The target is the AP complex subunit sigma from Mucorales.

Target sequence: MSRSLLKLGTSSFARIYWHTTSTLLYDNSMIQFVLIVNRRGQTRFARYYTHMPDDCSAFELSIAQQCLVRKPGEALFLEIDTQTIVYRVYGPLYFIVGCDQGENVFAILELIQYCVELLDRYFEKVTELDLMCGLERVTILFDEVISGGHIVETDRERALAALAEL

Starting minibinder sequence: SEEEQREELERLIDKLERVLRGELNVEIDESFANSFIQIGEDLGLEEELEPVREYPDPRKKMEELLEVLRERRRQ

The predicted pose of the binder on its target:
Amino acid sequence: MSRSLLKLGTSSFARIYWHTTSTLLYDNSMIQFVLIVNRRGQTRFARYYTHMPDDCSAFELSIAQQCLVRKPGEALFLEIDTQTIVYRVYGPLYFIVGCDQGENVFAILELIQYCVELLDRYFEKVTELDLMCGLERVTILFDEVISGGHIVETDRERALAALAEL
Amino acid sequence: SEEEQREELERLIDKLERVLRGELNVEIDESFANSFIQIGEDLGLEEELEPVREYPDPRKKMEELLEVLRERRRQ
């Protein structure tokens, strides 16, 4: 993964990583899960990088409901139990990421934007139907970007190349 | 708006046709079929789709949904 020069203060997702030196700034958030839900709170994509909940459906609905009740202009993150939940809204879709408390919220917001841009490139403006009908492709794309809860691919062209082989 | 709803109707019909023709790698189970029905209901077809929800076979649900959507498109 190629390294880019540091941005002052909070880094964008994946723009500041270890390259080959032990003194590089730590910018990798530990991501616990990614969710995409519609405005009814119905799951359209879910990927867990840590332990799965006992009842994934109940967990996903609970997280979605807490995001769905928030008003425009409110902070795009909230603290639930031991996690920070960061989300963004794109049309009818809520993109929700759970990560460890104390993680860089701005980096996660940028990760969400990056993933949406990838999906928009692949699907030519992603819709709920694209997620439902192309879930395999969505999963491949997220797995190129996130591995073991860490951001591992920040080059748009390389991330999309995995889907070109299909 | 009516233009946006018309575009959503066309997208729903297109995806449904592709699914039923086997052009997409998806499993047609009850949850999948009911999600498509819900999208149709959100387009204002609740009354027309009430009997479609009653079919026990998910593929039949989607076939009947397609017929309801095609009729709406003609209007």
């Amino acid at each position: 993964m190629s390294r880019s020069l540091l941005k002052l203060g909070t880094s964008s997702f994946a723009r500041i990583y270890w390259h080959t030196t032990s003194t590089l700034l730590y910018d990798n958030s530990m991501i616990q899960f990614v969710l995409i839900v519609n405005r009814r709170g119905q799951t359209r994509f879910a990927r867990y990088y840590t332990h799965m909940p006992d009842d994934c459906s109940a967990f996903e609905l609970s997280i979605a409901q807490q995001c769905l009740v928030r008003k425009p202009g409110e902070a795009l993150f909230l603290e639930i139990d031991t996690q920070t939940i960061v989300y963004r809204v794109y049309g009818p879709l809520y993109f929700i990421v759970g990560c460890d408390q104390g993680e860089n919220v701005f980096a996660i917001l940028e990760l969400i934007q990056y993933c949406v841009e990838l999906l928009d490139r692949y699907f030519e403006k992603v819709t709920e139907l694209d997620l439902m009908c192309g879930l395999e492709r969505v999963t491949i794309l997220f797995d190129e970007v996130i591995s073991g809860g860490h951001i591992v691919e920040t080059d748009r062209e390389r991330a999309l190349a995995a889907l070109a082989e299909l | 708006s009516e233009e946006e709803q018309r575009e959503e109707l066309e997208r729903l019909i297109d995806k449904l046709e592709r699914v039923l023709r086997g052009e997409l790698n998806v499993e047609i189970d009850e949850s999948f079929a009911n999600s498509f029905i819900q999208i149709g209901e959100d387009l204002g077809l609740e009354e027309e789709l009430e009997p479609v929800r009653e079919y026990p076979d998910p593929r039949k649900k989607m076939e009947e949904l397609l017929e309801v959507l095609r009729e709406r498109r003609r209007q």

The structures and binding effects described here are computed estimates, and it would take experiments to confirm them.

We begin by changing binder Lys15 to Ile in the first helix and Leu24 to Arg in the loop. This mutant is predicted to weaken binding greatly. In the starting design, Lys15 forms a salt bridge with target Asp130 and lies against Leu129 and Cys133, and Leu24 also covers Cys133. The mutant has no reliable placement, so we can only infer that a charge on this greasy patch, or the shorter reach of isoleucine, is costly.

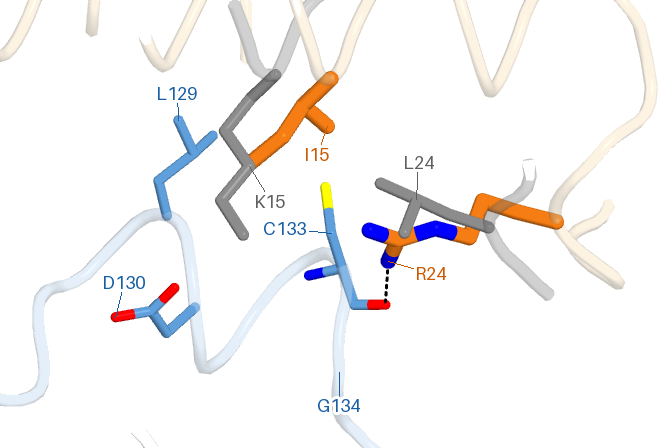
Lys15 to Ile and Leu24 to Arg near target Leu129, Asp130, Cys133 and Gly134, with old side chains gray, new ones orange and target residues blue. Each close-up shows one of several predicted models, with close polar atoms joined by dashes; the description keeps to bonds found in a majority of the models.

Now take Leu24 to Ala, with Ser35 to Asn and Ile39 to Thr in the binder's second helix. Affinity is expected to fall sharply. Ser35 originally hydrogen bonds to target Arg44, while Ile39 rests on target Leu129 and Met132. No dependable complex emerges, perhaps because alanine and threonine remove hydrophobic surface in two places.

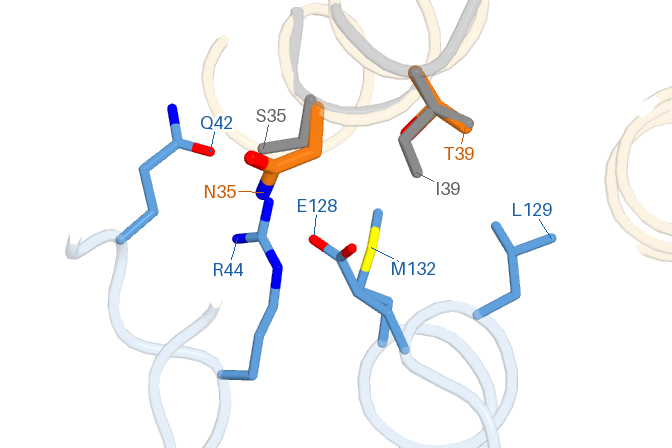
Ser35 to Asn and Ile39 to Thr, overlaid on the earlier pose, beside target Gln42, Arg44, Glu128, Leu129 and Met132.

Ser35 to Val with Asp42 to Trp, both in the second helix, is predicted to be highly deleterious. The hydrogen bond to target Arg44 goes, as does the salt bridge from Asp42 to target Arg40. The binder relocates, setting Val35 against target Ala75, Leu76, Phe77 and Phe106, and Trp42 against Phe77. Those polar pairings may have helped specify the original site.

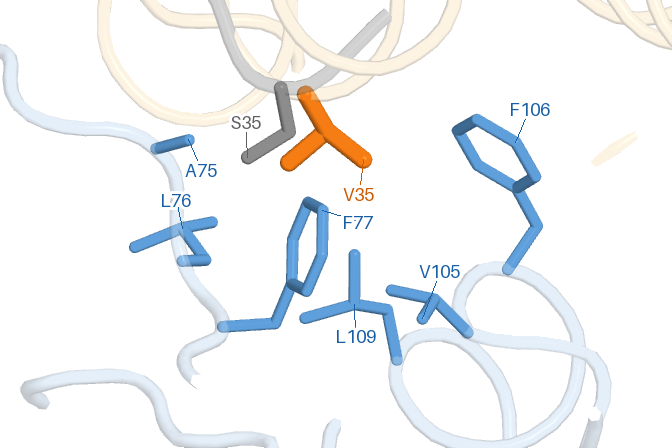
Ser35 to Val, with the old binder overlaid on the new pose, among target Ala75, Leu76, Phe77, Val105, Phe106 and Leu109.

The next mutant combines Asn25 to Met in the loop with Phe32 to Met and Ile39 to Val in the second helix, and is predicted to destabilize the complex severely. Asn25 had a hydrogen bond to target Glu136, and the other two shared target Met132. The new pose is uncertain, but losing a polar partner while trimming the hydrophobic face is a plausible explanation.

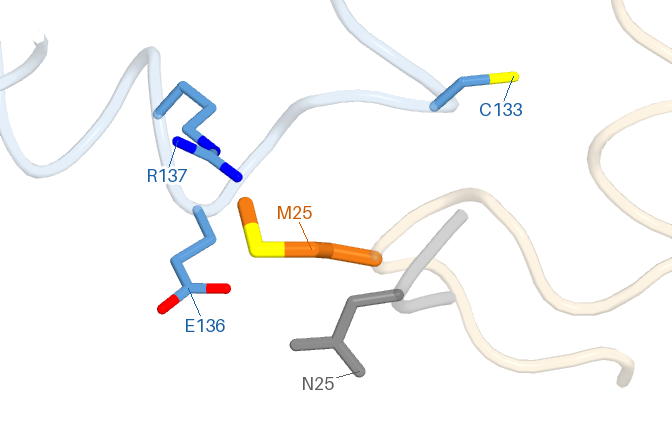
Asn25 to Met, overlaid on the earlier pose, near target Cys133, Glu136 and Arg137.

What about Leu24 to Phe, with Phe36 to Met and Ile39 to Leu in the second helix? A large reduction in affinity is expected. Phe24 keeps target Cys133, and binder Asn25 now leans on target Glu136. However, Met36 holds only Leu129 and Met132 of the target, losing Cys133, and Leu39 merely grazes its neighbors. Shape seems to matter as well as hydrophobicity.

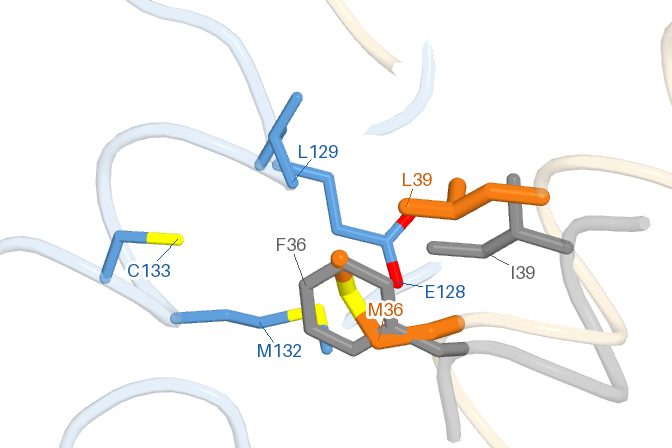
Phe36 to Met and Ile39 to Leu beside target Glu128, Leu129, Met132 and Cys133.

Changing Phe36 to Tyr and Ile39 to Val is predicted to weaken binding markedly. Both original residues cover target Leu129 and Met132, with Phe36 also reaching Cys133. The mutant cannot be placed with confidence. Burying a hydroxyl here may be unfavorable, though the smaller valine could also be responsible.

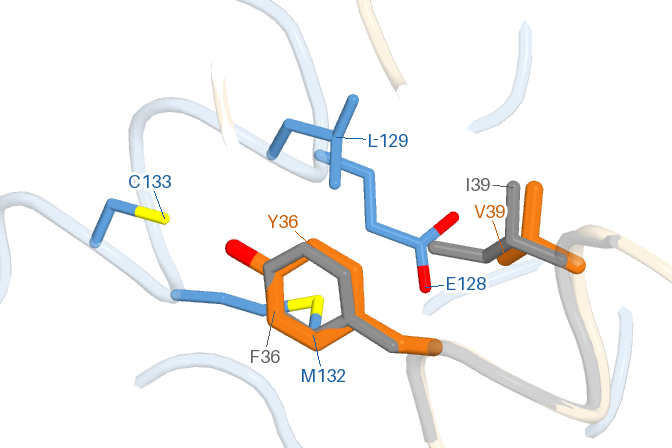
Phe36 to Tyr and Ile39 to Val, overlaid on the earlier pose, beside target Glu128, Leu129, Met132 and Cys133.

Next come Asp14 to Ala in the first helix and Gln38 to Arg in the second, a pair predicted to be strongly deleterious. Position 14 makes no lasting contact in either form. Gln38 lay against target Arg40, which might repel an arginine. The binder adopts another pose, where Arg38 meets target Ala75 and Phe77 but sits near another positive charge, target Arg70.

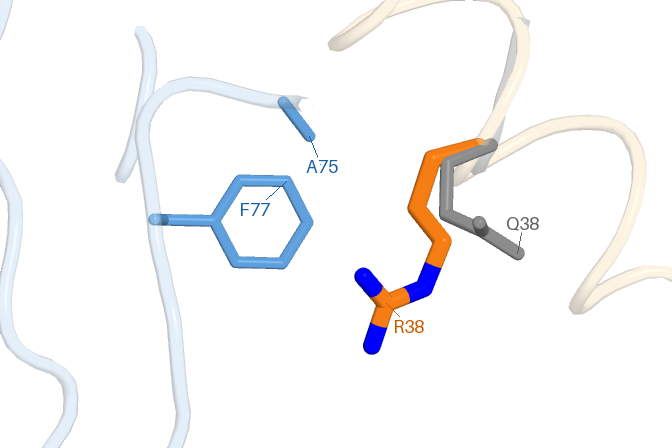
Gln38 to Arg, with the old binder overlaid on the new pose, near target Ala75 and Phe77.

In the first helix, Leu12 to Phe with Lys15 to Met is predicted to strengthen binding. Phe12 stays on target Leu129. Met15 keeps target Cys133 but gives up Leu129 and the salt bridge to Asp130. Binder Arg11 takes over that bridge and also hydrogen bonds to the backbone of target Lys125, while binder Ile39 trades target Met132 for Glu128. Removing the lysine may free Asp130 for a better partner, although the two mutations cannot be separated. Both are kept, and this becomes the current lead.

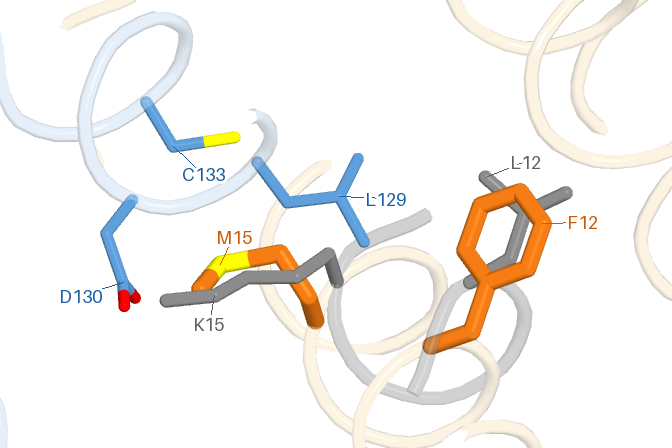
Lys15 to Met and Leu12 to Phe beside target Leu129, Asp130 and Cys133.

On that background we make Leu24 to Trp, Ser35 to Asp and Ile39 to Tyr. The combination is expected to enhance affinity. Where leucine covered only target Cys133, the broad tryptophan ring extends to Gly134 and Arg137. Asp35 gives up serine's contact with target Met132 but turns the hydrogen bond with Arg44 into a salt bridge. Tyr39 keeps target Glu128 and Leu129.

Elsewhere, binder Arg11 adds a hydrogen bond to the backbone of target Glu124, Met15 settles against target Leu129 and Asp130, and Phe32 loosens from target Met132. Wider coverage and charge pairing probably both contribute. All three mutations join the current lead.

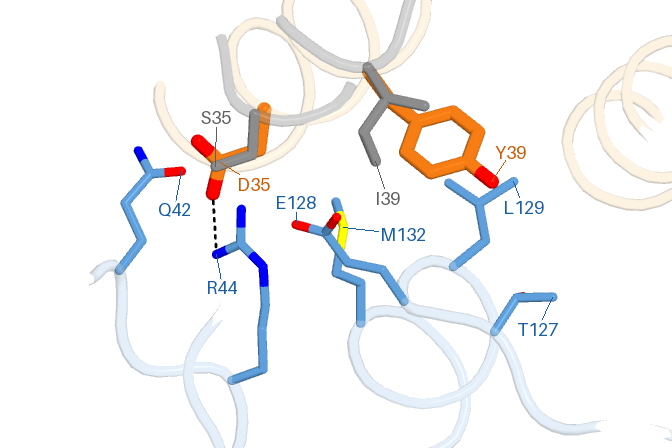
Ile39 to Tyr and Ser35 to Asp among target Gln42, Arg44, Thr127, Glu128, Leu129 and Met132.

With Asp35 to Glu, Tyr39 to Asp and Asp42 to Asn, the complex is predicted to be greatly destabilized relative to the current lead. The two aspartates had paired with target Arg44 and Arg40. No trustworthy pose remains, but one bridging side chain is lengthened, the other neutralized, and an acid replaces the ring beside target Glu128, where repulsion is likely.

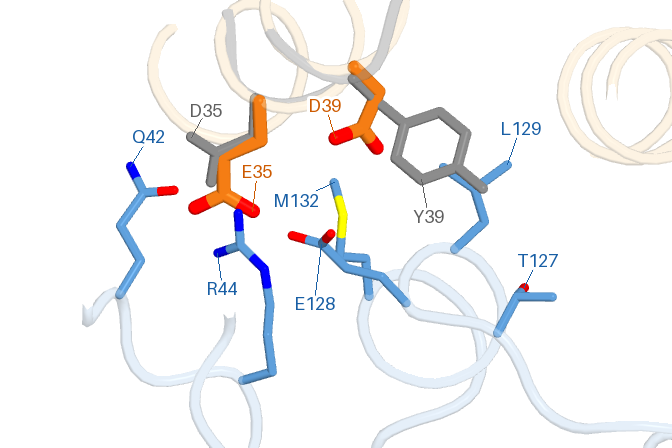
Tyr39 to Asp and Asp35 to Glu, overlaid on the earlier pose, among target Gln42, Arg44, Thr127, Glu128, Leu129 and Met132.

Arg11 to Asp in the first helix, together with Tyr39 to Asn, is expected to reduce affinity drastically. Arg11 held target Asp130 and the loop backbone at Glu124 and Lys125. Aspartate cannot donate those hydrogen bonds and would face a like charge, while asparagine offers target Leu129 little cover. With the placement unresolved, these reasons remain inferences.

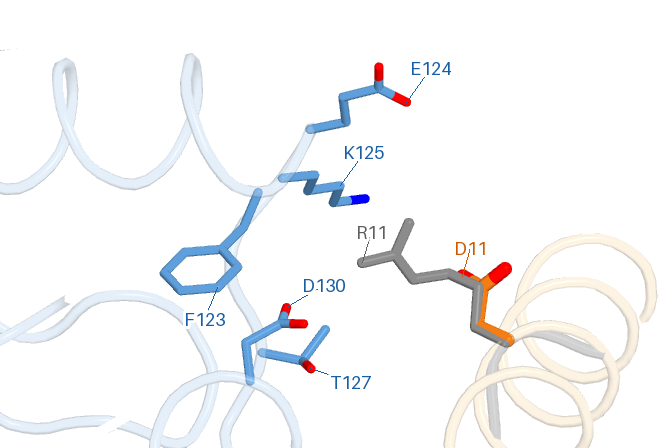
Arg11 to Asp, overlaid on the earlier pose, near target Phe123, Glu124, Lys125, Thr127 and Asp130.

Suppose we change Trp24 to Ile, Asp35 to Ile and Tyr39 to Leu. The effect is predicted to be very deleterious, and no convincing pose is found. Isoleucine cannot pair with target Arg44, and the smaller side chains presumably cover less than the rings did, around target Cys133 and Arg137 in one case and Glu128 and Leu129 in the other.

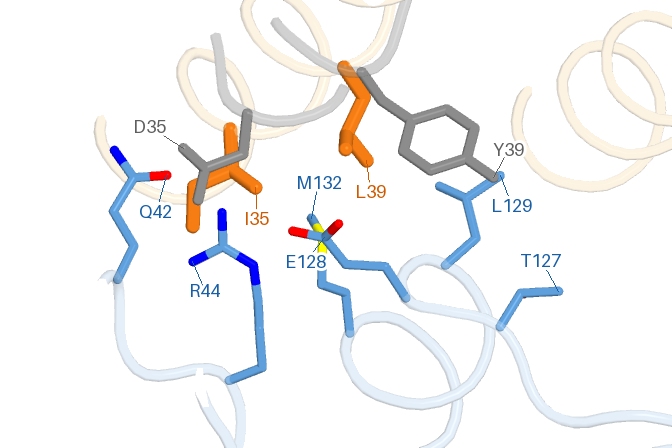
Tyr39 to Leu and Asp35 to Ile among target Gln42, Arg44, Thr127, Glu128, Leu129 and Met132.

Phe32 to Met with Asp42 to Glu is predicted to weaken binding considerably. Position 32 only brushes target Met132 before and after. Glu42 preserves the salt bridge to target Arg40, but its extra length brings it close to target Glu128, and binder Met15 slips off target Leu129. Repulsion between the acids may be part of the cost.

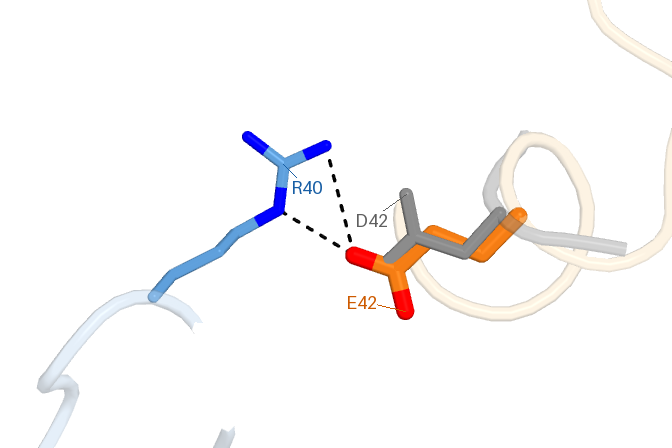
Asp42 to Glu beside target Arg40.

For Asn25 to Glu and Gln38 to Lys, a steep drop in affinity is expected. Position 25 only skims target Glu136 either way. In the current lead, Gln38 lies on target Arg40 and hydrogen bonds to target Gln42, whereas Lys38 scarcely reaches Gln42. Binder Tyr39 and Asp42 gain packing against target Met132 and Arg40, respectively, but binder Arg11 loses its hydrogen bonds and salt bridge. Each new charge is near a like one, which might unsettle the whole interface.

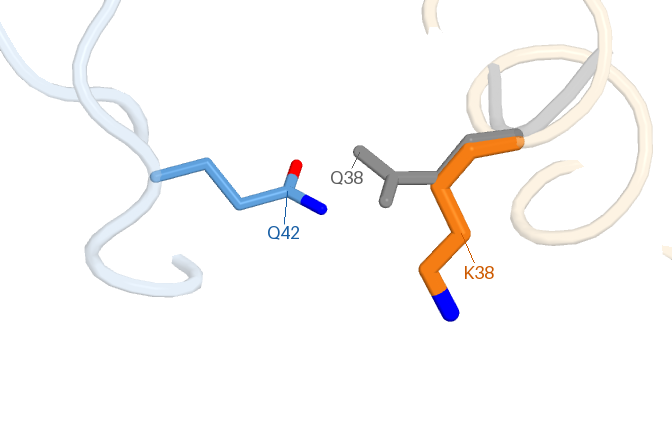
Gln38 to Lys, with the old binder overlaid on the new pose, beside target Gln42.

Here we have Arg11 to Val, Gln38 to Arg and Asp42 to Leu, predicted to destabilize the complex profoundly. The position of the binder becomes uncertain. Valine and leucine cannot maintain the salt bridges to target Asp130 and Arg40, and the new arginine would approach Arg40 with no neighboring aspartate to offset it.

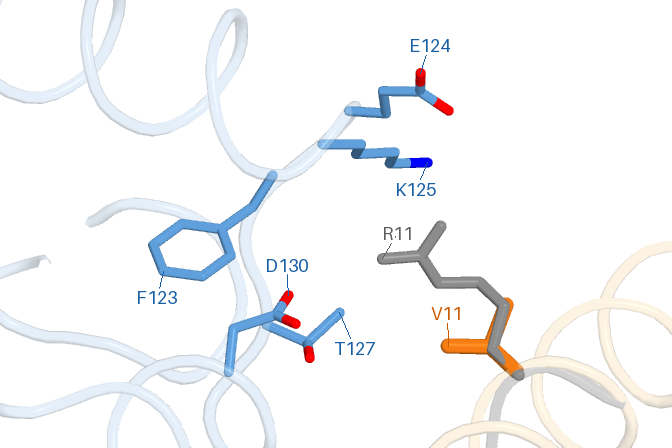
Arg11 to Val, overlaid on the earlier pose, near target Phe123, Glu124, Lys125, Thr127 and Asp130.

A mutant carrying Asp35 to Asn, Gln38 to Met and Tyr39 to Ala is expected to have much lower affinity. The salt bridge to target Arg44 becomes a neutral hydrogen bond. Met38 lies against target Arg40 and Gln42 without glutamine's hydrogen bond, and Ala39 hardly reaches target Leu129. The same partners remain within reach, apparently on poorer terms.

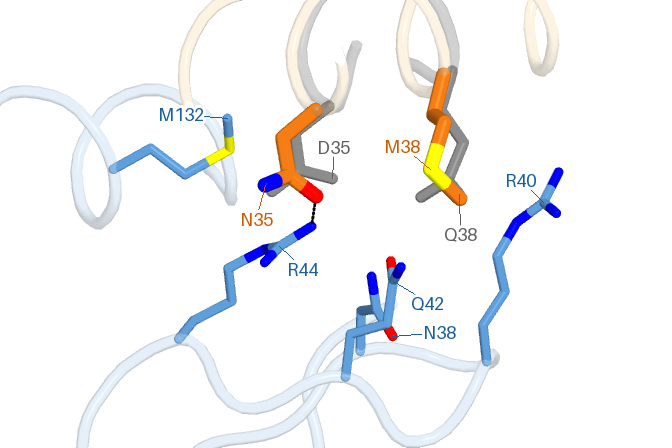
Gln38 to Met and Asp35 to Asn among target Asn38, Arg40, Gln42, Arg44 and Met132.

Combining Phe12 to Met, Asp35 to Asn and Asp42 to Ala is predicted to weaken binding substantially. Met12 keeps only a faint touch on target Leu129, both salt bridges to the target arginines disappear, and binder Arg11 loses its polar contacts. Binder Trp24, Phe32 and Tyr39 gain packing on target Phe123, Cys133 and Met132, respectively, but this seems insufficient to replace the charge pairs.

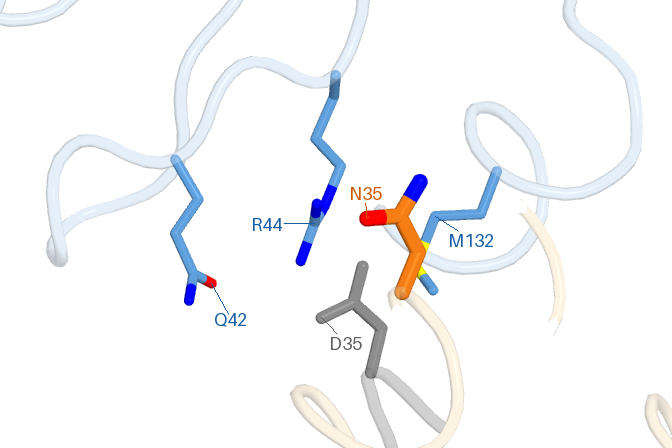
Asp35 to Asn beside target Gln42, Arg44 and Met132.

The best design overall therefore carries Leu12 to Phe, Lys15 to Met, Leu24 to Trp, Ser35 to Asp and Ile39 to Tyr. Its interface is modelled with confidence, and it is predicted to bind far more strongly than the starting design.

Final sequence: SEEEQREELERFIDMLERVLRGEWNVEIDESFANDFIQYGEDLGLEEELEPVREYPDPRKKMEELLEVLRERRRQ

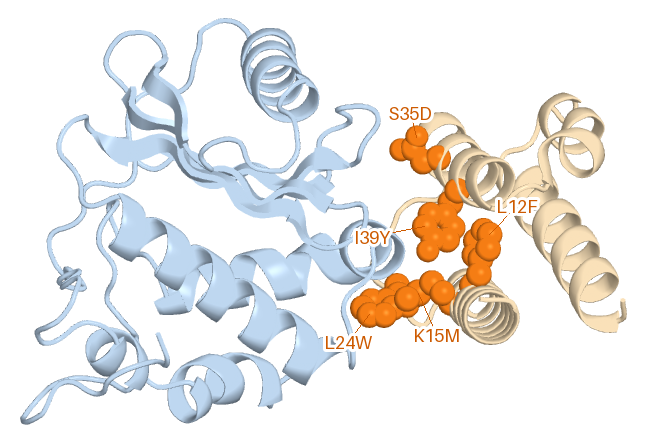
The whole final complex, with the target pale blue, the binder pale orange and side chains that differ from the start as orange spheres.

So what does this target want? The predictions favor a well-fitted hydrophobic cover over its helical Leu129, Met132 and Cys133. The binder supplies this with Phe36 at the center, Phe12, Met15 and Val26 alongside, and broad rings at Trp24 and Tyr39. Around that patch they favor complementary polar groups: binder Arg11 for target Asp130 and the neighboring loop backbone, short acids at binder positions 35 and 42 for target Arg44 and Arg40, and a neutral glutamine at binder position 38 to hydrogen bond with target Gln42.

They disfavor shrinking the hydrophobic face, removing those salt bridges, or placing positive charge near target Arg40 and negative charge too close to target Glu128 or Asp130. Because every mutant carries several mutations, these preferences are firmer for the combinations than for any single residue.